Engineer: A histidine sits on a helix of the target, near a lysine, a threonine and some neighbouring strands. The protein is a bacterial 8-oxo-dGTP diphosphatase, and the binder is a helical miniprotein of 67 residues.

Target: MNHYKVVAAVIEHNGEVLCVQKGESKFDYLRYKYEFPGGKIEPGELEQDALLREIEEELDLQITVTHKIAVVNHQYPDFMVTLTAFLCLTSTRELKLTEHINANWLPKEHLKTLNWVGADQPIVERLQHL

Starting binder: SRREALERARRRYEELAERVARLAEGNPKAELSLRVARSIVKQNAALDQVLTINEFLQELAEELEAQ

Folding the sequences together gives this model.
């Protein structure tokens, strides 16, 4: 069973957090669900560099990484993920969706209006208490 | 069927949204929460998303009734 090491960005702008919607997937527990944007860490790559690269590739967005806010180990039916989440800031909401099918900016108190992938649910919970 | 489940979820959504609308009258925070929920359903009417909104609205209605 595969075990992926991934990073995710909790990107804040004007008091709201960027939420992105996954597209079609062979895994029903990921299909069309929301996540914080990010991706897999490549061999030899630092977490922060992976995050900047993934956000640039997926969103064409410049971010400043501030600090780590959570590490989540999550078992999906077909694979395991260790997700490290960072709080990030951006100066603009201009972005391009190259991988995701939708994006929403929401205040933290409204994040539970979206149906999140399993690994990101603990991050959503953490944000309710910050 | 999946279609029937979606129809039930959407009827429940309409009921919950109307209930919250009445309870939230004059409460700007609750009114904003309802507007966000409505916006999400308009963007994404898939079964799982509508069910998530229904849970959110149910909890909100219960909070407003307890005040």
């Amino acid at each position: 069973m595969n075990h992926y090491k991934v990073v995710a960005a909790v990107i804040e702008h004007n008091g709201e957090v960027l939420c992105v919607q996954k597209g079609e997937s062979k895994f029903d527990y990921l299909r069309y669900k929301y996540e914080f944007p990010g991706g897999k860490i490549e061999p030899g790559e630092l977490e922060q560099d992976a995050l900047l690269r993934e956000i640039e590739e997926e969103l064409d967005l410049q971010i400043t990484v501030t600090h780590k806010i959570a590490v989540v180990n999550h078992q999906y039916p077909d694979f395991m993920v260790t997700l490290t989440a960072f709080l990030c800031l951006t100066s603009t909401r201009e972005l391009k969706l190259t991988e995701h099918i939708n994006a929403n900016w929401l205040p933290k108190e409204h994040l539970k209006t979206l149906n999140w992938v399993g690994a990101d649910q603990p991050i959503v919970e953490r944000l309710q208490h910050l | 069927s999946r279609r029937e489940a979606l129809e039930r979820a959407r009827r429940r959504y309409e009921e919950l949204a109307e209930r919250v609308a009445r309870l939230a009258e004059g409460n700007p925070k609750a009114e904003l929460s309802l507007r966000v929920a409505r916006s999400i359903v308009k963007q994404n009417a898939a079964l799982d998303q509508v069910l998530t909104i229904n849970e959110f609205l149910q909890e909100l209605a219960e909070e407003l009734e307890a005040q």

Analyst: Every structure and binding outcome here is computed, and nothing is measured. Each mutant is compared with the working design, the best so far. The starting binder has no reliably predicted placement on the target.

Engineer: Binder I40, in helix 2, therefore has no known partner. What's I40→L likely to do to binding?

Analyst: Likely diminish it. The mutant has no dependable placement either, so contacts cannot explain why moving the side chain's branch point costs something. I40 stays.

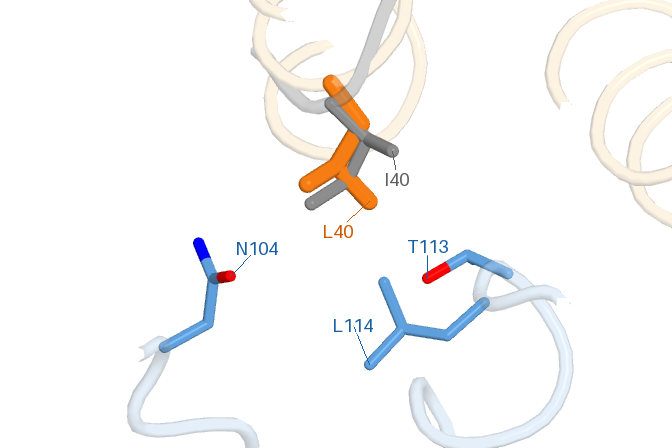
Binder I40→L near target N104, T113 and L114, with the old side chain gray, the new one orange and target residues blue. Dashes in these pictures mark polar contacts in a single prediction; the text goes by what most predictions agree on, which may be fewer bonds.

Engineer: Binder S33, on the same helix, also lacks defined contacts. If S33→Q were made, would binding suffer?

Analyst: Yes, predicted binding would suffer. The placement remains uncertain. Glutamine is longer than serine and may need more room than it has, but that is a guess. S33 stays.

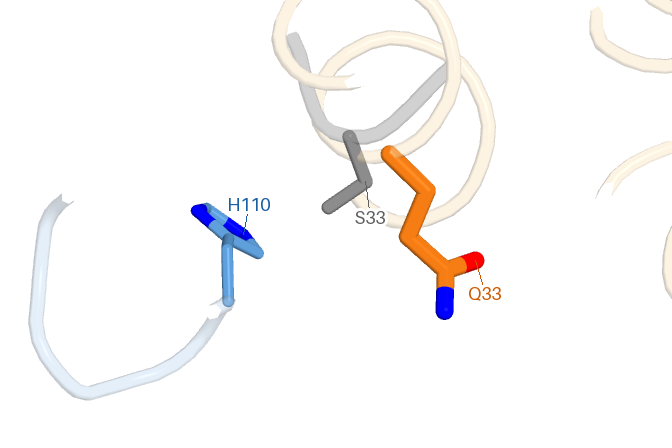
Binder S33→Q with target H110.

Engineer: Binder D48, in helix 3, has no established partner. Were the binder to carry D48→E, how would it fare?

Analyst: Likely better than the working design. A credible complex appears, with E48 forming a salt bridge to target K33 and a hydrogen bond to target N115. The extra methylene plausibly brings the same negative charge within reach of them. E48 joins the working design.

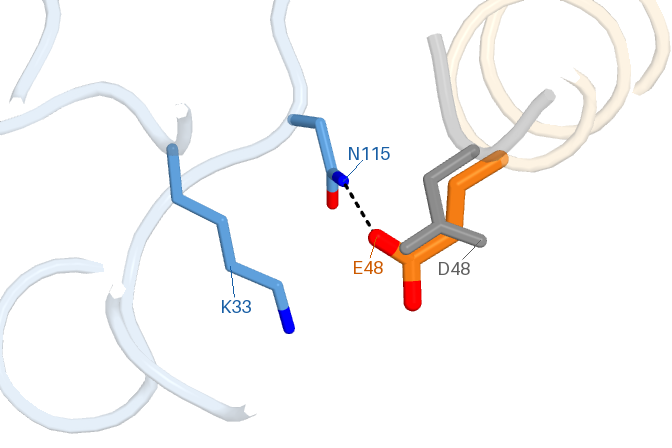
Binder D48→E with target K33 and N115.

Engineer: Binder S39, in helix 2, makes no lasting contact with the target. Would S39→A be a step backward?

Analyst: Yes, predicted binding worsens. Alanine stays clear of the target too, and although it generally suits helices, that brings no benefit here. The contacts leave the loss unexplained, and S39 stays.

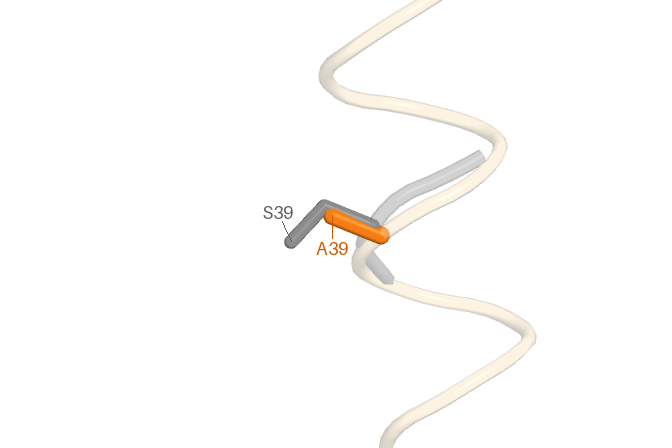
Binder S39→A, with no target residue close enough to draw.

Engineer: Binder N44, in the loop between helices 2 and 3, just grazes target Q21. Is N44→D favourable or unfavourable?

Analyst: Strongly unfavourable in the prediction, and the binder no longer settles in a clear position. Aspartate keeps the shape but adds a charge and gives up the amide's ability to donate hydrogen bonds. Either could matter, so N44 stays.

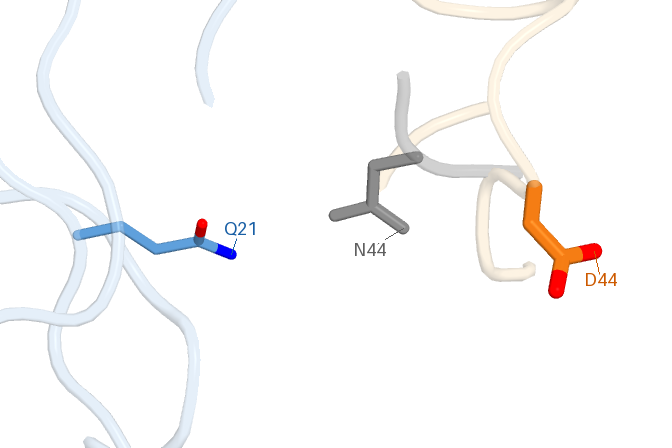
Binder N44→D, laid onto the earlier design's pose, with target Q21.

Engineer: Binder L32, in helix 2, rests against target H110. What's L32→E likely to do to binding?

Analyst: Likely enhance it, even though E32 only brushes H110. Perhaps this position lies at the wet rim of the interface, where a polar side chain is more comfortable than leucine. E32 is carried forward alongside E48.

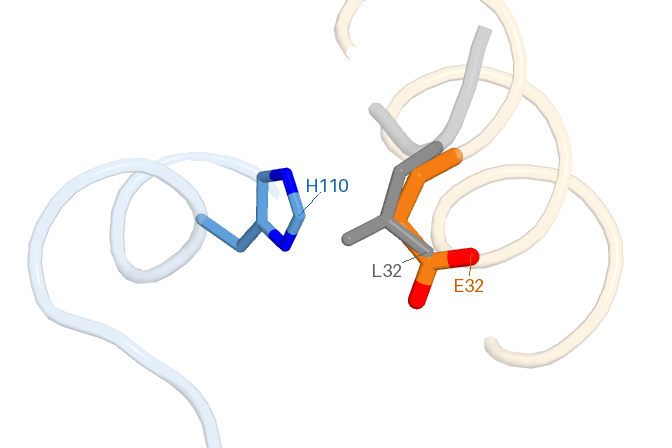
Binder L32→E with target H110.

Engineer: Binder I53, in helix 3, lies against target T113. If I53→A were made, would binding suffer?

Analyst: Yes, predicted binding would suffer badly, and the docking becomes unreliable. Alanine removes most of the nonpolar surface that covers the threonine, probably leaving a hollow in the interface. I53 stays.

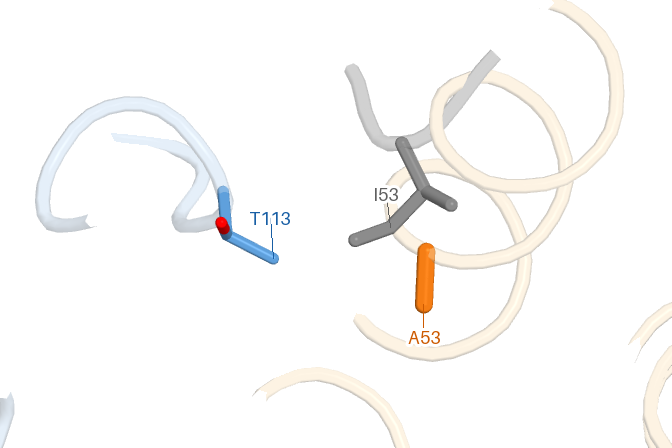
Binder I53→A with target T113.

Engineer: Binder N44 now lightly touches target Q21, Y32 and Y34. How would the binder fare with N44→M?

Analyst: Likely far worse than the working design, with no trustworthy placement. Methionine might seem a match for tyrosine rings, but it is longer and cannot donate a side-chain hydrogen bond. Aspartate cannot either, which suggests that the amide itself matters. N44 stays.

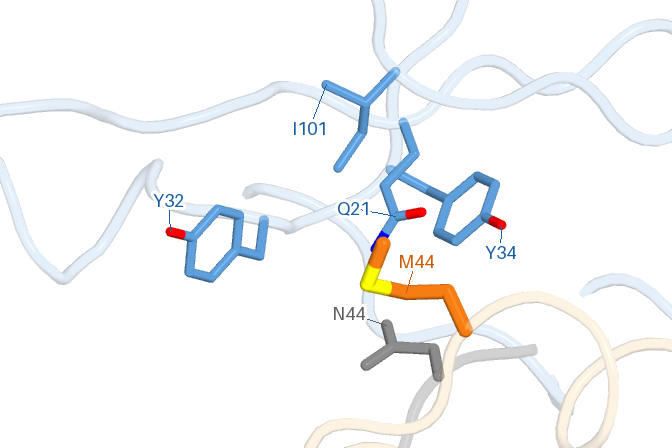
Binder N44→M with target Q21, Y32, Y34 and I101.

Engineer: Binder E32 has only that glancing contact with target H110. Would E32→K be a step backward?

Analyst: No, the prediction is more like standing still. K32 leans more fully on H110, without any gain. Since opposite charges do about equally well, the earlier improvement over leucine probably reflects polarity more than a particular attraction. The working design keeps E32.

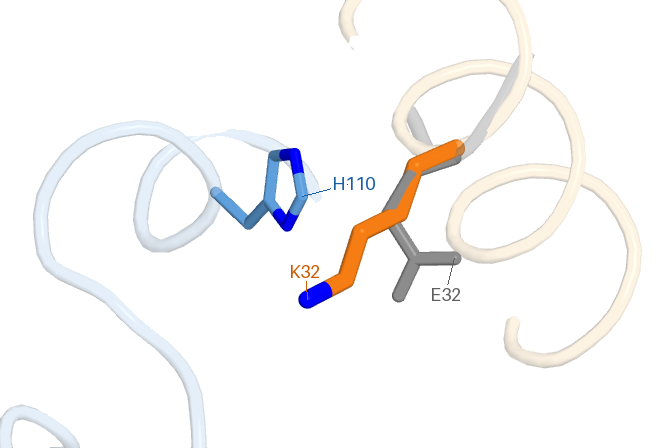
Binder E32→K with target H110.

Engineer: In the current model, binder E48 merely skims target N115. Is E48→L favourable or unfavourable?

Analyst: Unfavourable, as modelled. Leucine skims N115 as well, but the neighbouring binder Q49 loses its hydrogen bond to the N115 backbone. With aspartate also inferior, this position seems to want both reach and a polar tip. E48 stays.

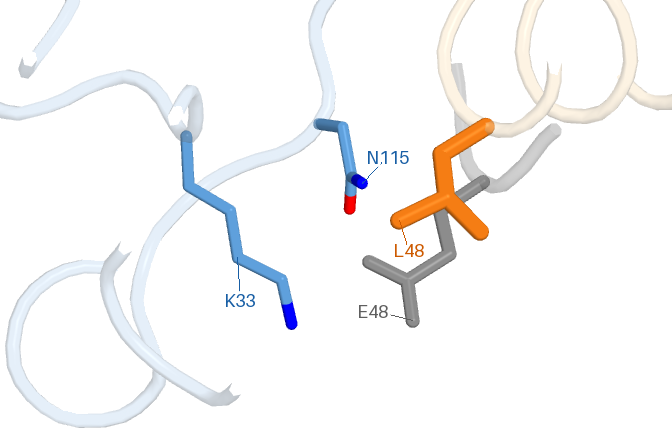
Binder E48→L with target K33 and N115.

Engineer: Binder F56, in helix 3, covers target K112 and T113. What's F56→M likely to do to binding?

Analyst: Likely diminish it. M56 keeps T113 but lets go of K112. Binder V36 and I40 gain contact with target T113, and binder Q49 with target L114, while binder S33 loses its hydrogen bond to target H110. The flexible chain apparently lets the interface shift and is a poor substitute for a flat ring. F56 stays.

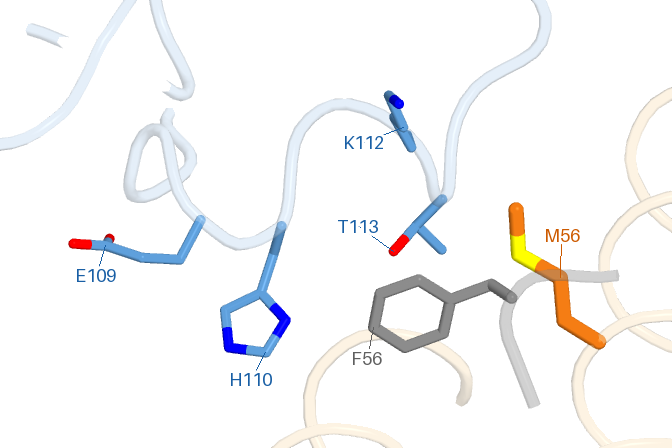
Binder F56→M with target E109, H110, K112 and T113.

Engineer: Binder A46, in the loop, has no consistent contact with the target. If A46→G were made, would binding suffer?

Analyst: No, predicted binding would actually improve a great deal. G46 has no steady contact either, but binder Q43 now hydrogen-bonds to target Y34 and nestles against both Y34 and N102. Glycine allows backbone angles that are difficult for alanine, so the loop may relax and bring the end of helix 2 to the target's strands. G46 joins the working design.

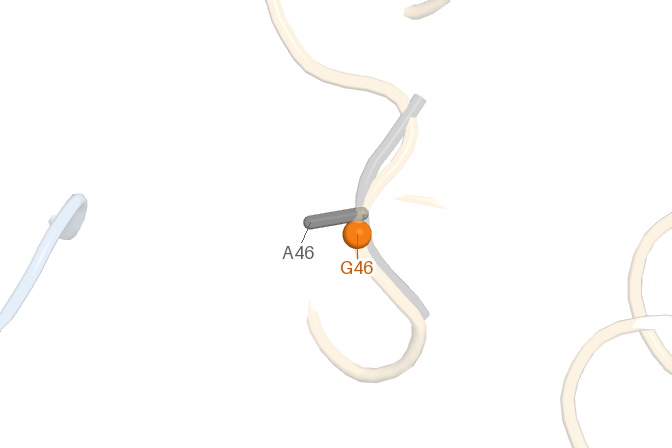
Binder A46→G, with no target residue near enough to show.

Engineer: Binder F56 still sits over target K112 and T113. How would the binder fare with F56→W?

Analyst: Likely far worse than the working design. Tryptophan keeps both partners and reaches target H110 too, so a wider footprint is no guarantee of a better fit. The contacts show no clear cause, though the larger ring may strain the packing. F56 stays.

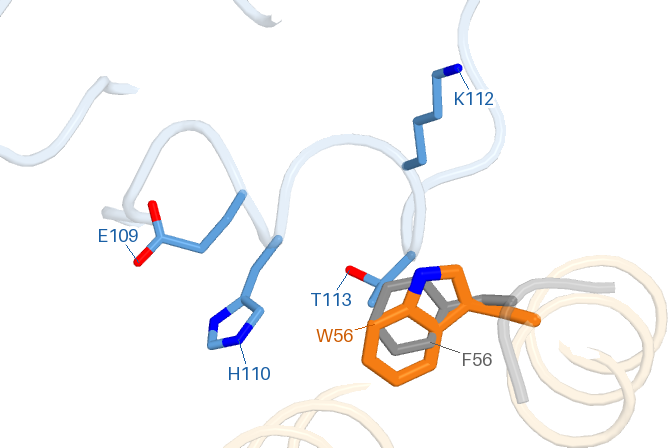
Binder F56→W with target E109, H110, K112 and T113.

Engineer: Would F56→Y, adding a hydroxyl to that ring beside target K112 and T113, be a step backward?

Analyst: Yes, predicted binding worsens, though less than with tryptophan. Y56 retains both contacts, and binder E32 closes in on target H110. However, binder Q43 loses its packing against target Y34, and binder N44 loses a hydrogen bond to the backbone of target Y32. The hydroxyl may nudge the binder enough to loosen that end. F56 stays.

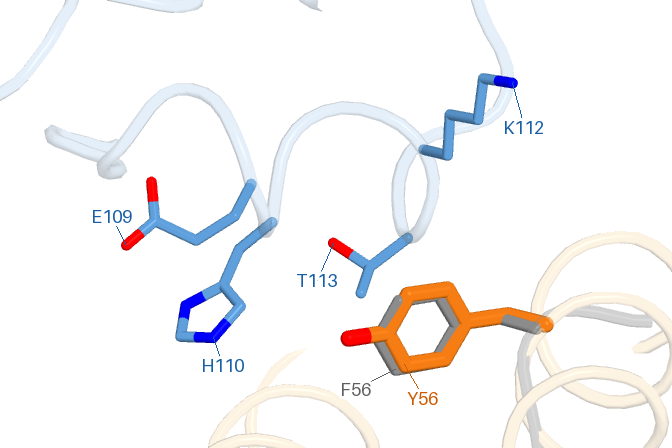
Binder F56→Y with target E109, H110, K112 and T113.

Engineer: Binder I53 remains in contact with target T113. Is I53→V favourable or unfavourable?

Analyst: Strongly unfavourable in the prediction. Valine, just one carbon smaller, hardly reaches T113, and binder Q43 loses its hydrogen bond to target Y34 and its packing against Y34 and N102. Together with the alanine mutant, this suggests that isoleucine's full length helps seat the whole binder. I53 stays.

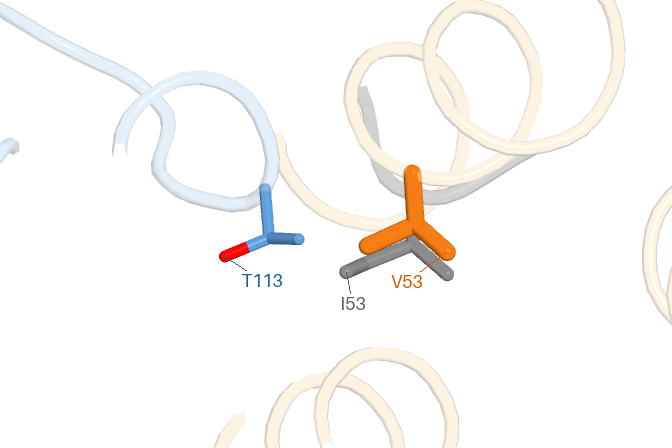
Binder I53→V with target T113.

Engineer: Binder V36, in helix 2, presses against target H110. What's V36→L likely to do to binding?

Analyst: Likely diminish it sharply, leaving no convincing bound arrangement. Both side chains are hydrophobic, so shape is the probable cause: leucine extends farther and may crowd a space that valine already fills. V36 stays.

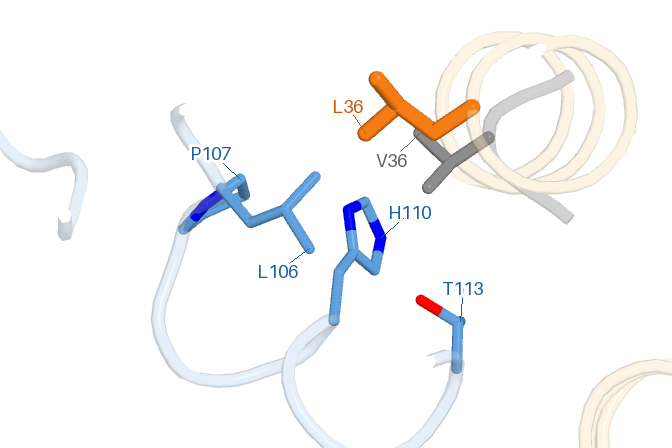
Binder V36→L with target L106, P107, H110 and T113.

Engineer: Binder T52, in helix 3, is tucked against target N115. If T52→E were made, would binding suffer?

Analyst: Yes, predicted binding would suffer severely, and the binder loses its well-defined position. A long, charged side chain probably fits poorly so close to the target's loop, where it may have to shed water without a compensating partner. T52 stays.

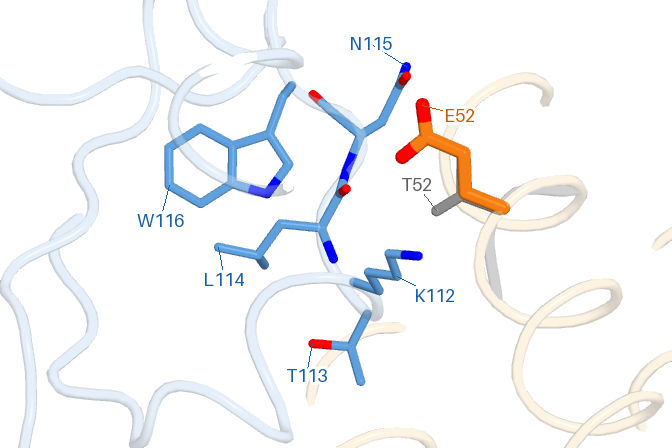
Binder T52→E, laid onto the earlier design's pose, with target K112, T113, L114, N115 and W116.

Engineer: Which design comes out best overall?

Analyst: The one carrying D48→E, L32→E and A46→G. It has a confidently modelled interface and is predicted to bind far better than the start.

Final binder: SRREALERARRRYEELAERVARLAEGNPKAEESLRVARSIVKQNAGLEQVLTINEFLQELAEELEAQ

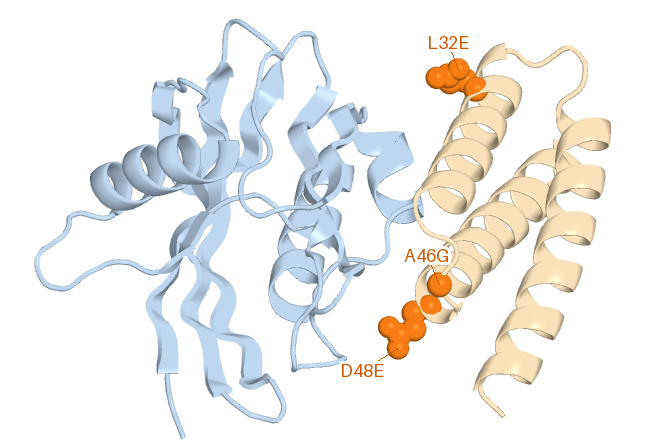
The whole final complex, with the target pale blue, the binder pale orange and side chains that differ from the start as orange spheres.

Engineer: So what does this target want from a binder?

Analyst: The predictions favor closely fitted nonpolar side chains along the target's helix and the loop after it. Binder V36 meets target H110, I40 meets L114, I53 meets T113, and F56 spans K112 and T113. Position 36 appears to need a compact side chain, 53 a full isoleucine, and 56 a plain phenyl ring.

Polar groups hold the surroundings. Binder S33 hydrogen-bonds to target H110. Binder Q49 bonds to the backbone of target T113 and N115 and lies along L114 and N115, while the small binder T52 also rests on N115. On the strand side, binder Q43 bonds to target Y34 and N104, binder N44 bonds to the backbone of target Y32, and binder E48 forms a salt bridge with target K33. The predictions also favor glycine at binder position 46, serine over alanine at 39, and a polar residue of either charge at 32.

They argue against enlarging binder S33 or V36, trimming I53, swapping F56 for methionine or a bigger ring, replacing the N44 amide, putting leucine at 48, or putting glutamate at 52. Even conservative edits can be costly in these models, and extra contact does not by itself improve predicted binding.